Designing a minibinder against a Teratosphaeria CFEM protein

The target, an extracellular CFEM domain-containing membrane protein from Teratosphaeria, possibly shown only in part: MHLPLLFTVTVWLLAPSAHGQDLDDTLDARGVGCQDDIVKFCQCVDVASRFATPIYNKERTRAACKAYPVREGTPQFTFDEHIDLCWDKIGVKGKHRPFCGDVFANRCGVEIEDRTFGSCADKPNDPQFVH

The starting design, a 77-residue minibinder: GRIKPLEPADNLEEVRRQLRSLFPSEEDVEEALREIIEAYRELLANPSEKVKRVVFYVPDGEVYEFIIGKELKGLLQ

Predicted starting complex, target first:
Amino acid sequence: MHLPLLFTVTVWLLAPSAHGQDLDDTLDARGVGCQDDIVKFCQCVDVASRFATPIYNKERTRAACKAYPVREGTPQFTFDEHIDLCWDKIGVKGKHRPFCGDVFANRCGVEIEDRTFGSCADKPNDPQFVH
Amino acid sequence: GRIKPLEPADNLEEVRRQLRSLFPSEEDVEEALREIIEAYRELLANPSEKVKRVVFYVPDGEVYEFIIGKELKGLLQ
Repeated sequence: MHLPLLFTVTVWLLAPSAHGQDLDDTLDARGVGCQDDIVKFCQCVDVASRFATPIYNKERTRAACKAYPVREGTPQFTFDEHIDLCWDKIGVKGKHRPFCGDVFANRCGVEIEDRTFGSCADKPNDPQFVH
Repeated sequence: GRIKPLEPADNLEEVRRQLRSLFPSEEDVEEALREIIEAYRELLANPSEKVKRVVFYVPDGEVYEFIIGKELKGLLQ
């Protein structure tokens, strides 16, 4: 029996690394490249007229926060009642994920609402935030 | 949509130049400047406020903001 049995199953079975590289990348959630709008805190505000003072919209902020797309198996972003802002309070692997600000802001205008906008920044005390 | 910041500026002429890039007419630029100056006066009159935010629509429906602190000298000069 002459079987050319030398099917060399050379399996490169190195031991997996001790820690899996689970990349928690806020930019990968939607396949949309987040250019320079990477921010940590967001809210929704109403701007009713050309020079209106922005008015904080708590309900839209909560809704946008809940609707912000996250990677399957990771925690949702938190609407933080203490500061009235949405952010990744729970975090992933001890780190707080940033938003793509444009993606959050698109959730502020539910349906075809063009008078509710997203304001986002890296600090919760940023002067742009309205309370 | 996302509210977009104006570039930081420390004098009125720089703010005016940026507004000219956003508005098609000098009338609109002057109107926006009047709103910024008025917001600055309100900021100075209120000791509990640290900053004032001015937002405005431009053509094409975008919204911009300019944030004014009390340290911006020359805005009323």

The site includes the target's loop around R50 and F51, a strand from T116 to C120, a patch formed by D37 and helix residues G101 to A105, and a loop from P127 to V130. All structures and binding changes here are computed predictions, with nothing measured. Each round makes swaps in the parent, the best design so far.

What happens when the binder takes R2E and E31W? The result is a large predicted loss, with no reliable pose. In the parent, R2 on the N-terminal loop forms a salt bridge with target D37, while E31 in the second helix forms one with target R50. Glutamate reverses the first charge and tryptophan removes the second, so either could be responsible.

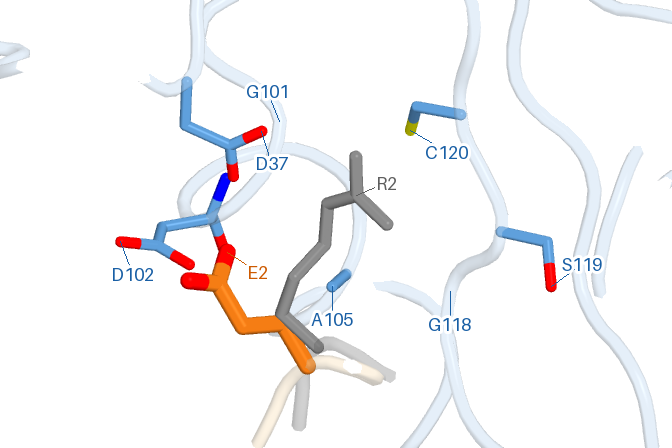
R2E laid onto the parent's pose near target D37 and C120, with the old side chain gray, the new one orange and target residues blue. The close-ups each come from a single predicted structure, whose polar contacts are dashed; some don't hold up in repeat predictions, and the text doesn't count them.

How do E35D and V51A fare? They come out behind in the prediction, and the complex cannot be placed with confidence. Binder E35, in the second helix, rests against target F51, and the binder's loop residue V51 against target P127. Both replacements are shorter and may fall short of those rings.

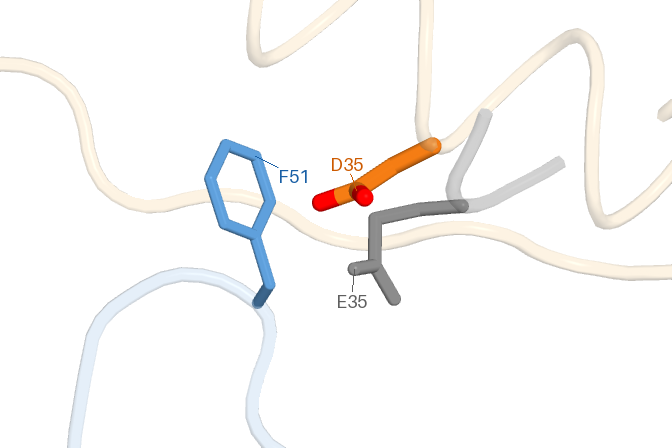
E35D beside target F51.

What about E35D paired with E31L? Predicted binding is weaker, again with an uncertain pose. Leucine could cover target F51 as binder E31 does, but cannot pair with the charge of target R50. The accompanying E35D leaves the cause open.

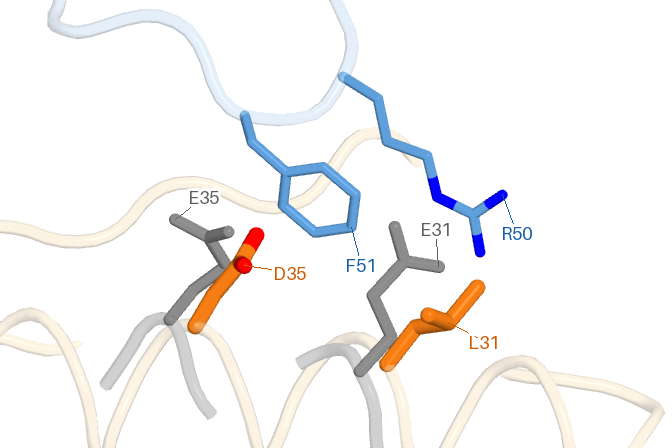
E31L and E35D near target R50 and F51.

What do R53H and F56L do in the binder's second strand? They bring a large predicted gain and make a new parent. Binder R53 hydrogen-bonded to target S119 and the Q128 backbone. H53 instead lies against target P54, Q128 and V130, with hydrogen bonds involving T53 and the P127 backbone. A compact polar ring may suit this niche better than a long, flexible chain. L56 keeps the contact F56 had with target F51, and the two swaps share the credit.

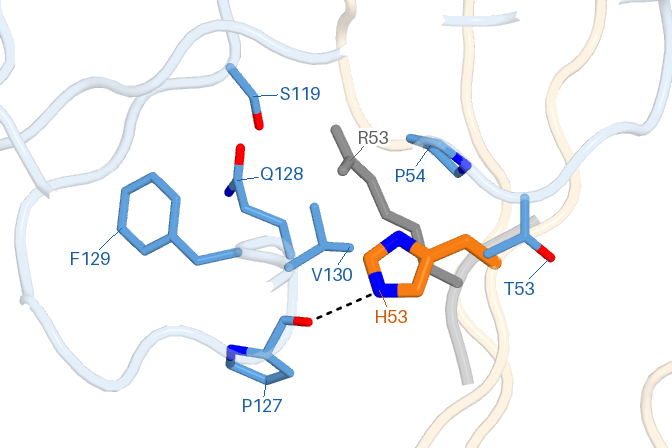
R53H among target P54, P127, Q128 and V130.

How does the new parent take L12K, Y57I and I67V? This variant comes out ahead in the prediction, and all three are carried forward. In the second strand, I57 gives up the tyrosine's hydrogen bond to target R115 but still sits against R50 and F117, and regains a backbone hydrogen bond with R50. Isoleucine's preference for strands may help. Third-strand V67 meets target P127 and Q128 as I67 did, and position 12 in the first helix has no lasting contact either way.

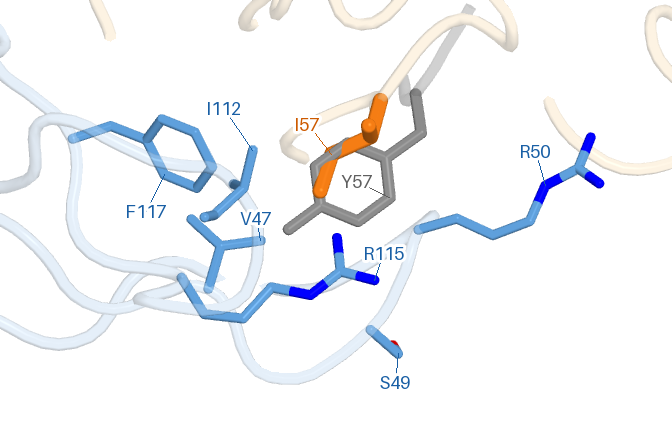
Y57I near target R50, R115 and F117.

And F23Y with V63S? Predicted binding is much weaker. The binder's loop residue F23 lay against target F51, whereas Y23 only grazes R50. In the third strand, small, polar S63 nearly loses the hold V63 had on target F117. Binder E31 and A32 also leave F51, suggesting that both aromatic rings need nonpolar cover.

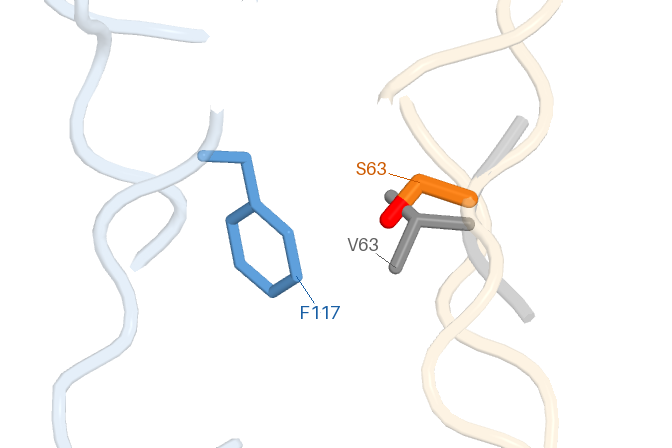
V63S beside target F117.

What comes of S25E and L72H, both in binder loops? They give a predicted gain and join the parent. Neither position touches the target consistently, before or after, so the contacts do not explain it.

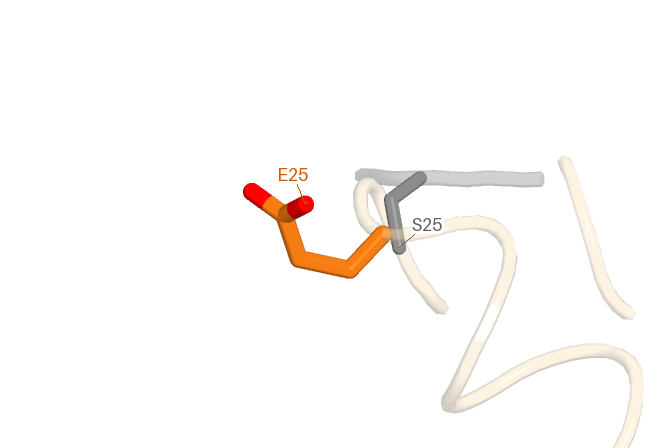
S25E, with no target residue close enough to draw.

What is the effect of R2W and I3T? The variant falls far behind in the prediction and has no dependable pose. Tryptophan cannot replace binder R2's salt bridge to target D37, and threonine offers target F117 less nonpolar surface than binder I3. Either change might loosen the N-terminus from the target's strand.

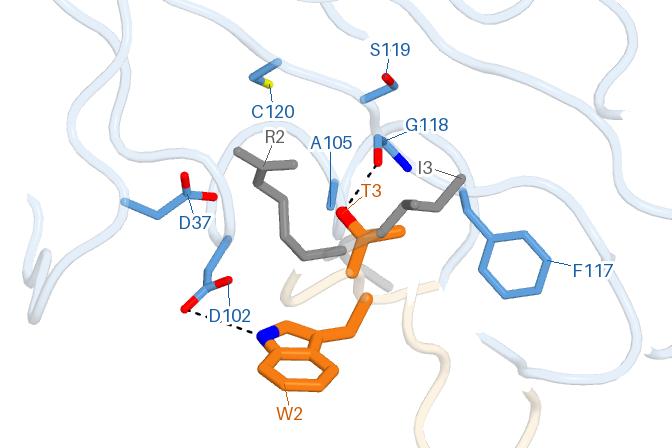
R2W and I3T near target D37, F117 and G118.

How do L56I and I57D compare with the parent? They show a predicted loss. Binder I56 still meets target F51, and D57 gains a salt bridge with target R115. However, position 57 loses contact with I112 and F117 and its backbone bond to R50, while binder D28 loses its salt bridge to R50. The new charge pair seems a poor trade for that packing.

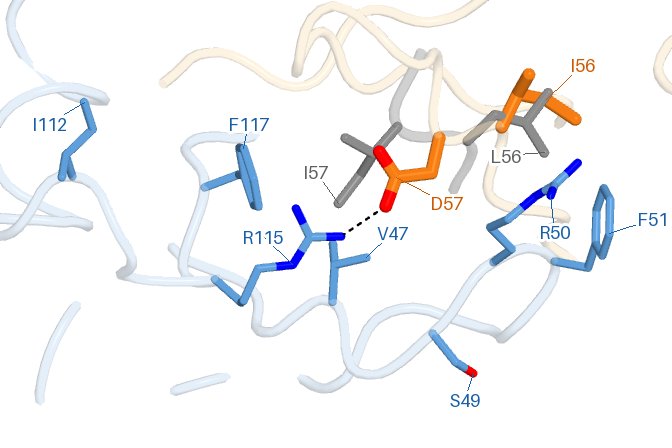
I57D and L56I near target F51, I112, R115 and F117.

What if the second helix takes E31A and A32V? Predicted binding weakens. Binder A31 reaches neither target R50 nor F51, both of which the glutamate engaged. V32 stays against F51, although binder F23 leaves it. The missing salt bridge is a plausible cause, and the extra bulk at 32 may contribute.

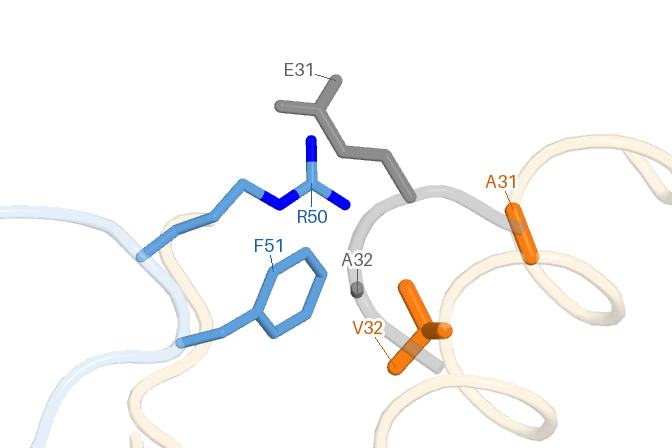
A32V and E31A near target R50 and F51.

Where do L56F and I57L leave the design? Far behind in the prediction. Binder F56 contacts target F51 as leucine did. L57 keeps the backbone bond to target R50 and reaches V47, but loses F117. Where the side chain branches may matter at 57, though the returning phenylalanine could also be costly.

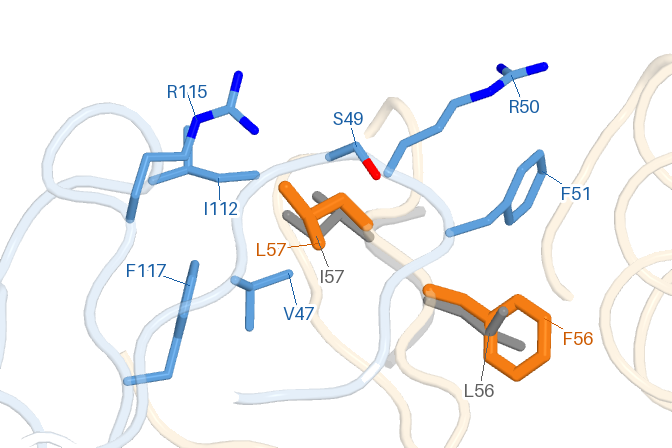
I57L and L56F near target V47, F51 and F117.

What follows from I3F, D28E and E65S? A large predicted loss follows. Binder F3 keeps F117 and spreads onto target V45, V47, P54 and S119, while helix residue E28 preserves the salt bridge to R50. Third-strand S65 only brushes Q128, where E65 was already marginal. The contacts offer no clear cause, and touching more of the target does not guarantee a better prediction.

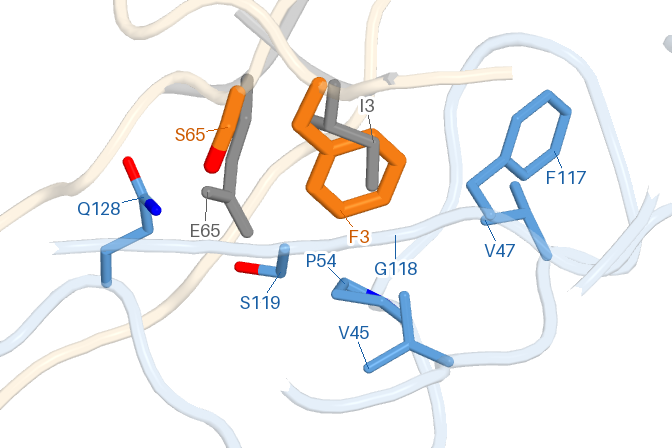
I3F and E65S near target V47, P54, F117 and Q128.

How does I57L do alongside A32Q? Predicted binding drops sharply. Binder Q32 leaves target F51 and only skims R50, while neighboring E31 loses both residues. L57 retains just faint contact with target I112 and R115. Glutamine may be too long for the snug spot alanine fills, and leucine again misses F117.

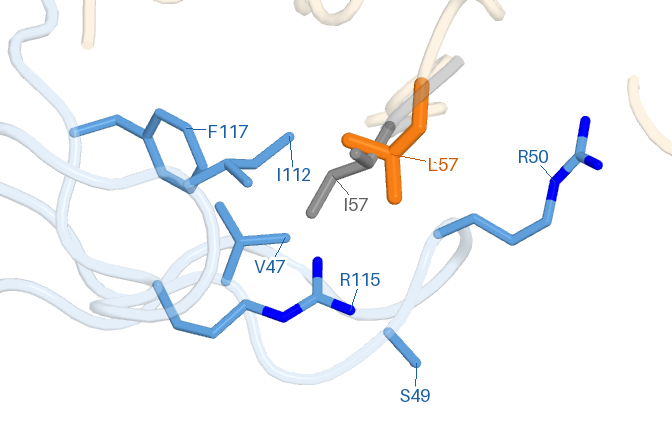
I57L near target I112, R115 and F117.

What do N46D and E65Q change? They come out ahead in the prediction and are kept. Binder E65 only grazed the target, but Q65 hydrogen-bonds to the backbone of Q128. Its amide can donate a hydrogen bond that a charged carboxylate cannot, and it reaches farther than serine. This may explain the gain, although loop swap N46D, with no stable target contact, is not tested separately.

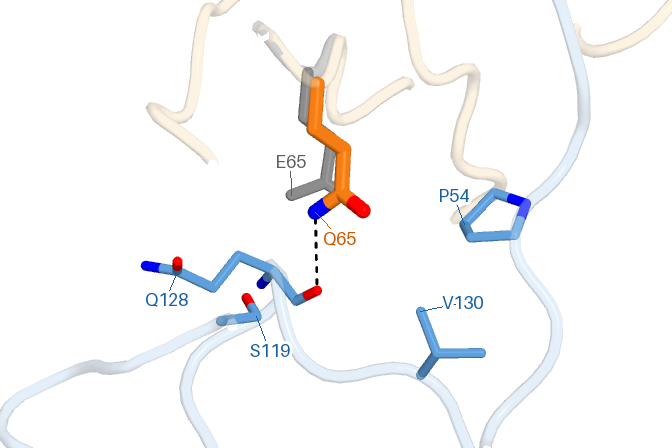
E65Q near target Q128 and V130.

What about A32W with H53Y? The pair produces a large predicted loss. Binder W32 lies on target R50 and F51, but the salt bridges from binder D28 and E31 to R50 disappear, perhaps crowded out. Y53 keeps most of the histidine's contacts but loses its bond to the target's P127 backbone.

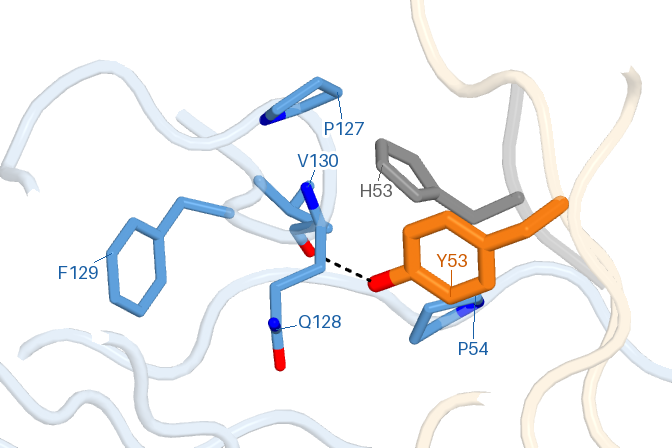
H53Y among target P54, P127, Q128 and V130.

How does the N-terminus respond to G1R and R2K? Predicted binding is about the same, and the parent stays. Binder K2 retains the salt bridge to target D37, though not the hydrogen bond to C120. R1 adds contact with target F117 while losing the backbone bond to G109. Set beside R2E and R2W, this suggests that positive charge is what position 2 chiefly needs.

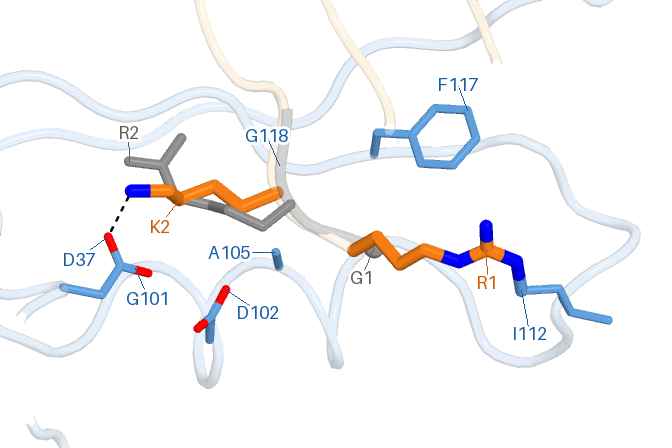
R2K and G1R near target D37, F117 and G118.

What happens with E31D and V54N? They come out behind in the prediction. Binder D31 still meets target F51 but loses the salt bridge to R50, suggesting that reach matters as well as charge. Second-strand position 54 hardly contacts the target either way, though asparagine generally suits strands less well than valine.

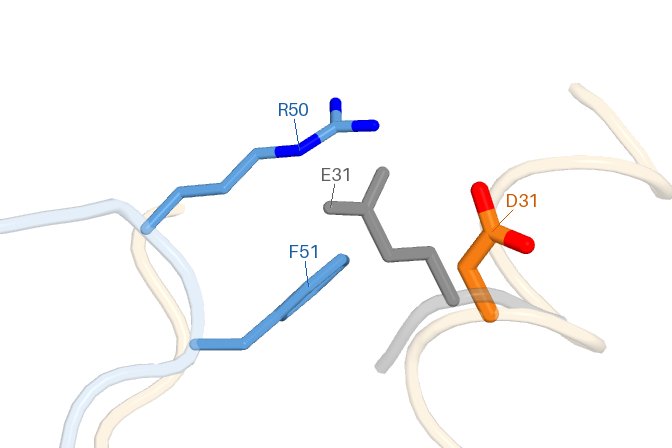
E31D near target R50 and F51.

The best design overall comes from round 14 and carries L12K, S25E, N46D, R53H, F56L, Y57I, E65Q, I67V and L72H. Its predicted binding is much stronger than the start's, with a confidently modelled interface.

Its sequence: GRIKPLEPADNKEEVRRQLRSLFPEEEDVEEALREIIEAYRELLADPSEKVKHVVLIVPDGEVYQFVIGKEHKGLLQ

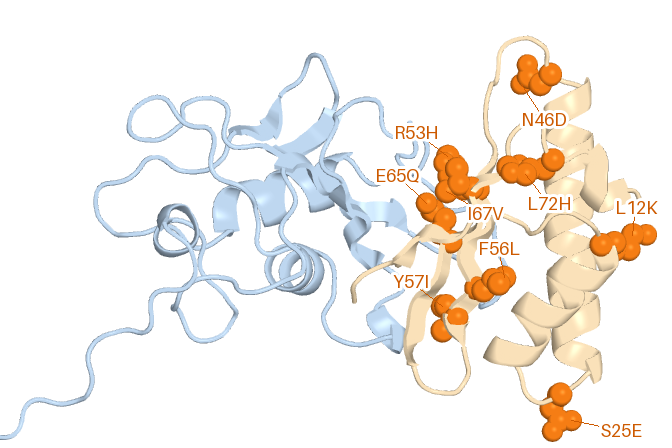
The final complex, with the target pale blue, the binder pale orange and side chains that differ from the start as orange spheres.

What does this target want from a binder? Since the swaps came in groups, each preference is an inference. The predictions favor a positive side chain at binder position 2 for target D37, and acidic residues at 28 and 31 for target R50, with glutamate's length at 31. They favor nonpolar cover for both aromatic rings: binder F23, a small A32 and L56 around target F51, and binder I3, I57 and V63 around target F117. Backbone hydrogen bonds tie the binder's N-terminus to target G118, and its second strand to R50 and A52. At the target's P127 to V130 loop, the predictions favor histidine at binder position 53, glutamine at 65 and a branched nonpolar residue at 67. They disfavor removing the charge at 2 or 31, shortening E31 or E35, enlarging 32 or 3, and putting small polar side chains against F117.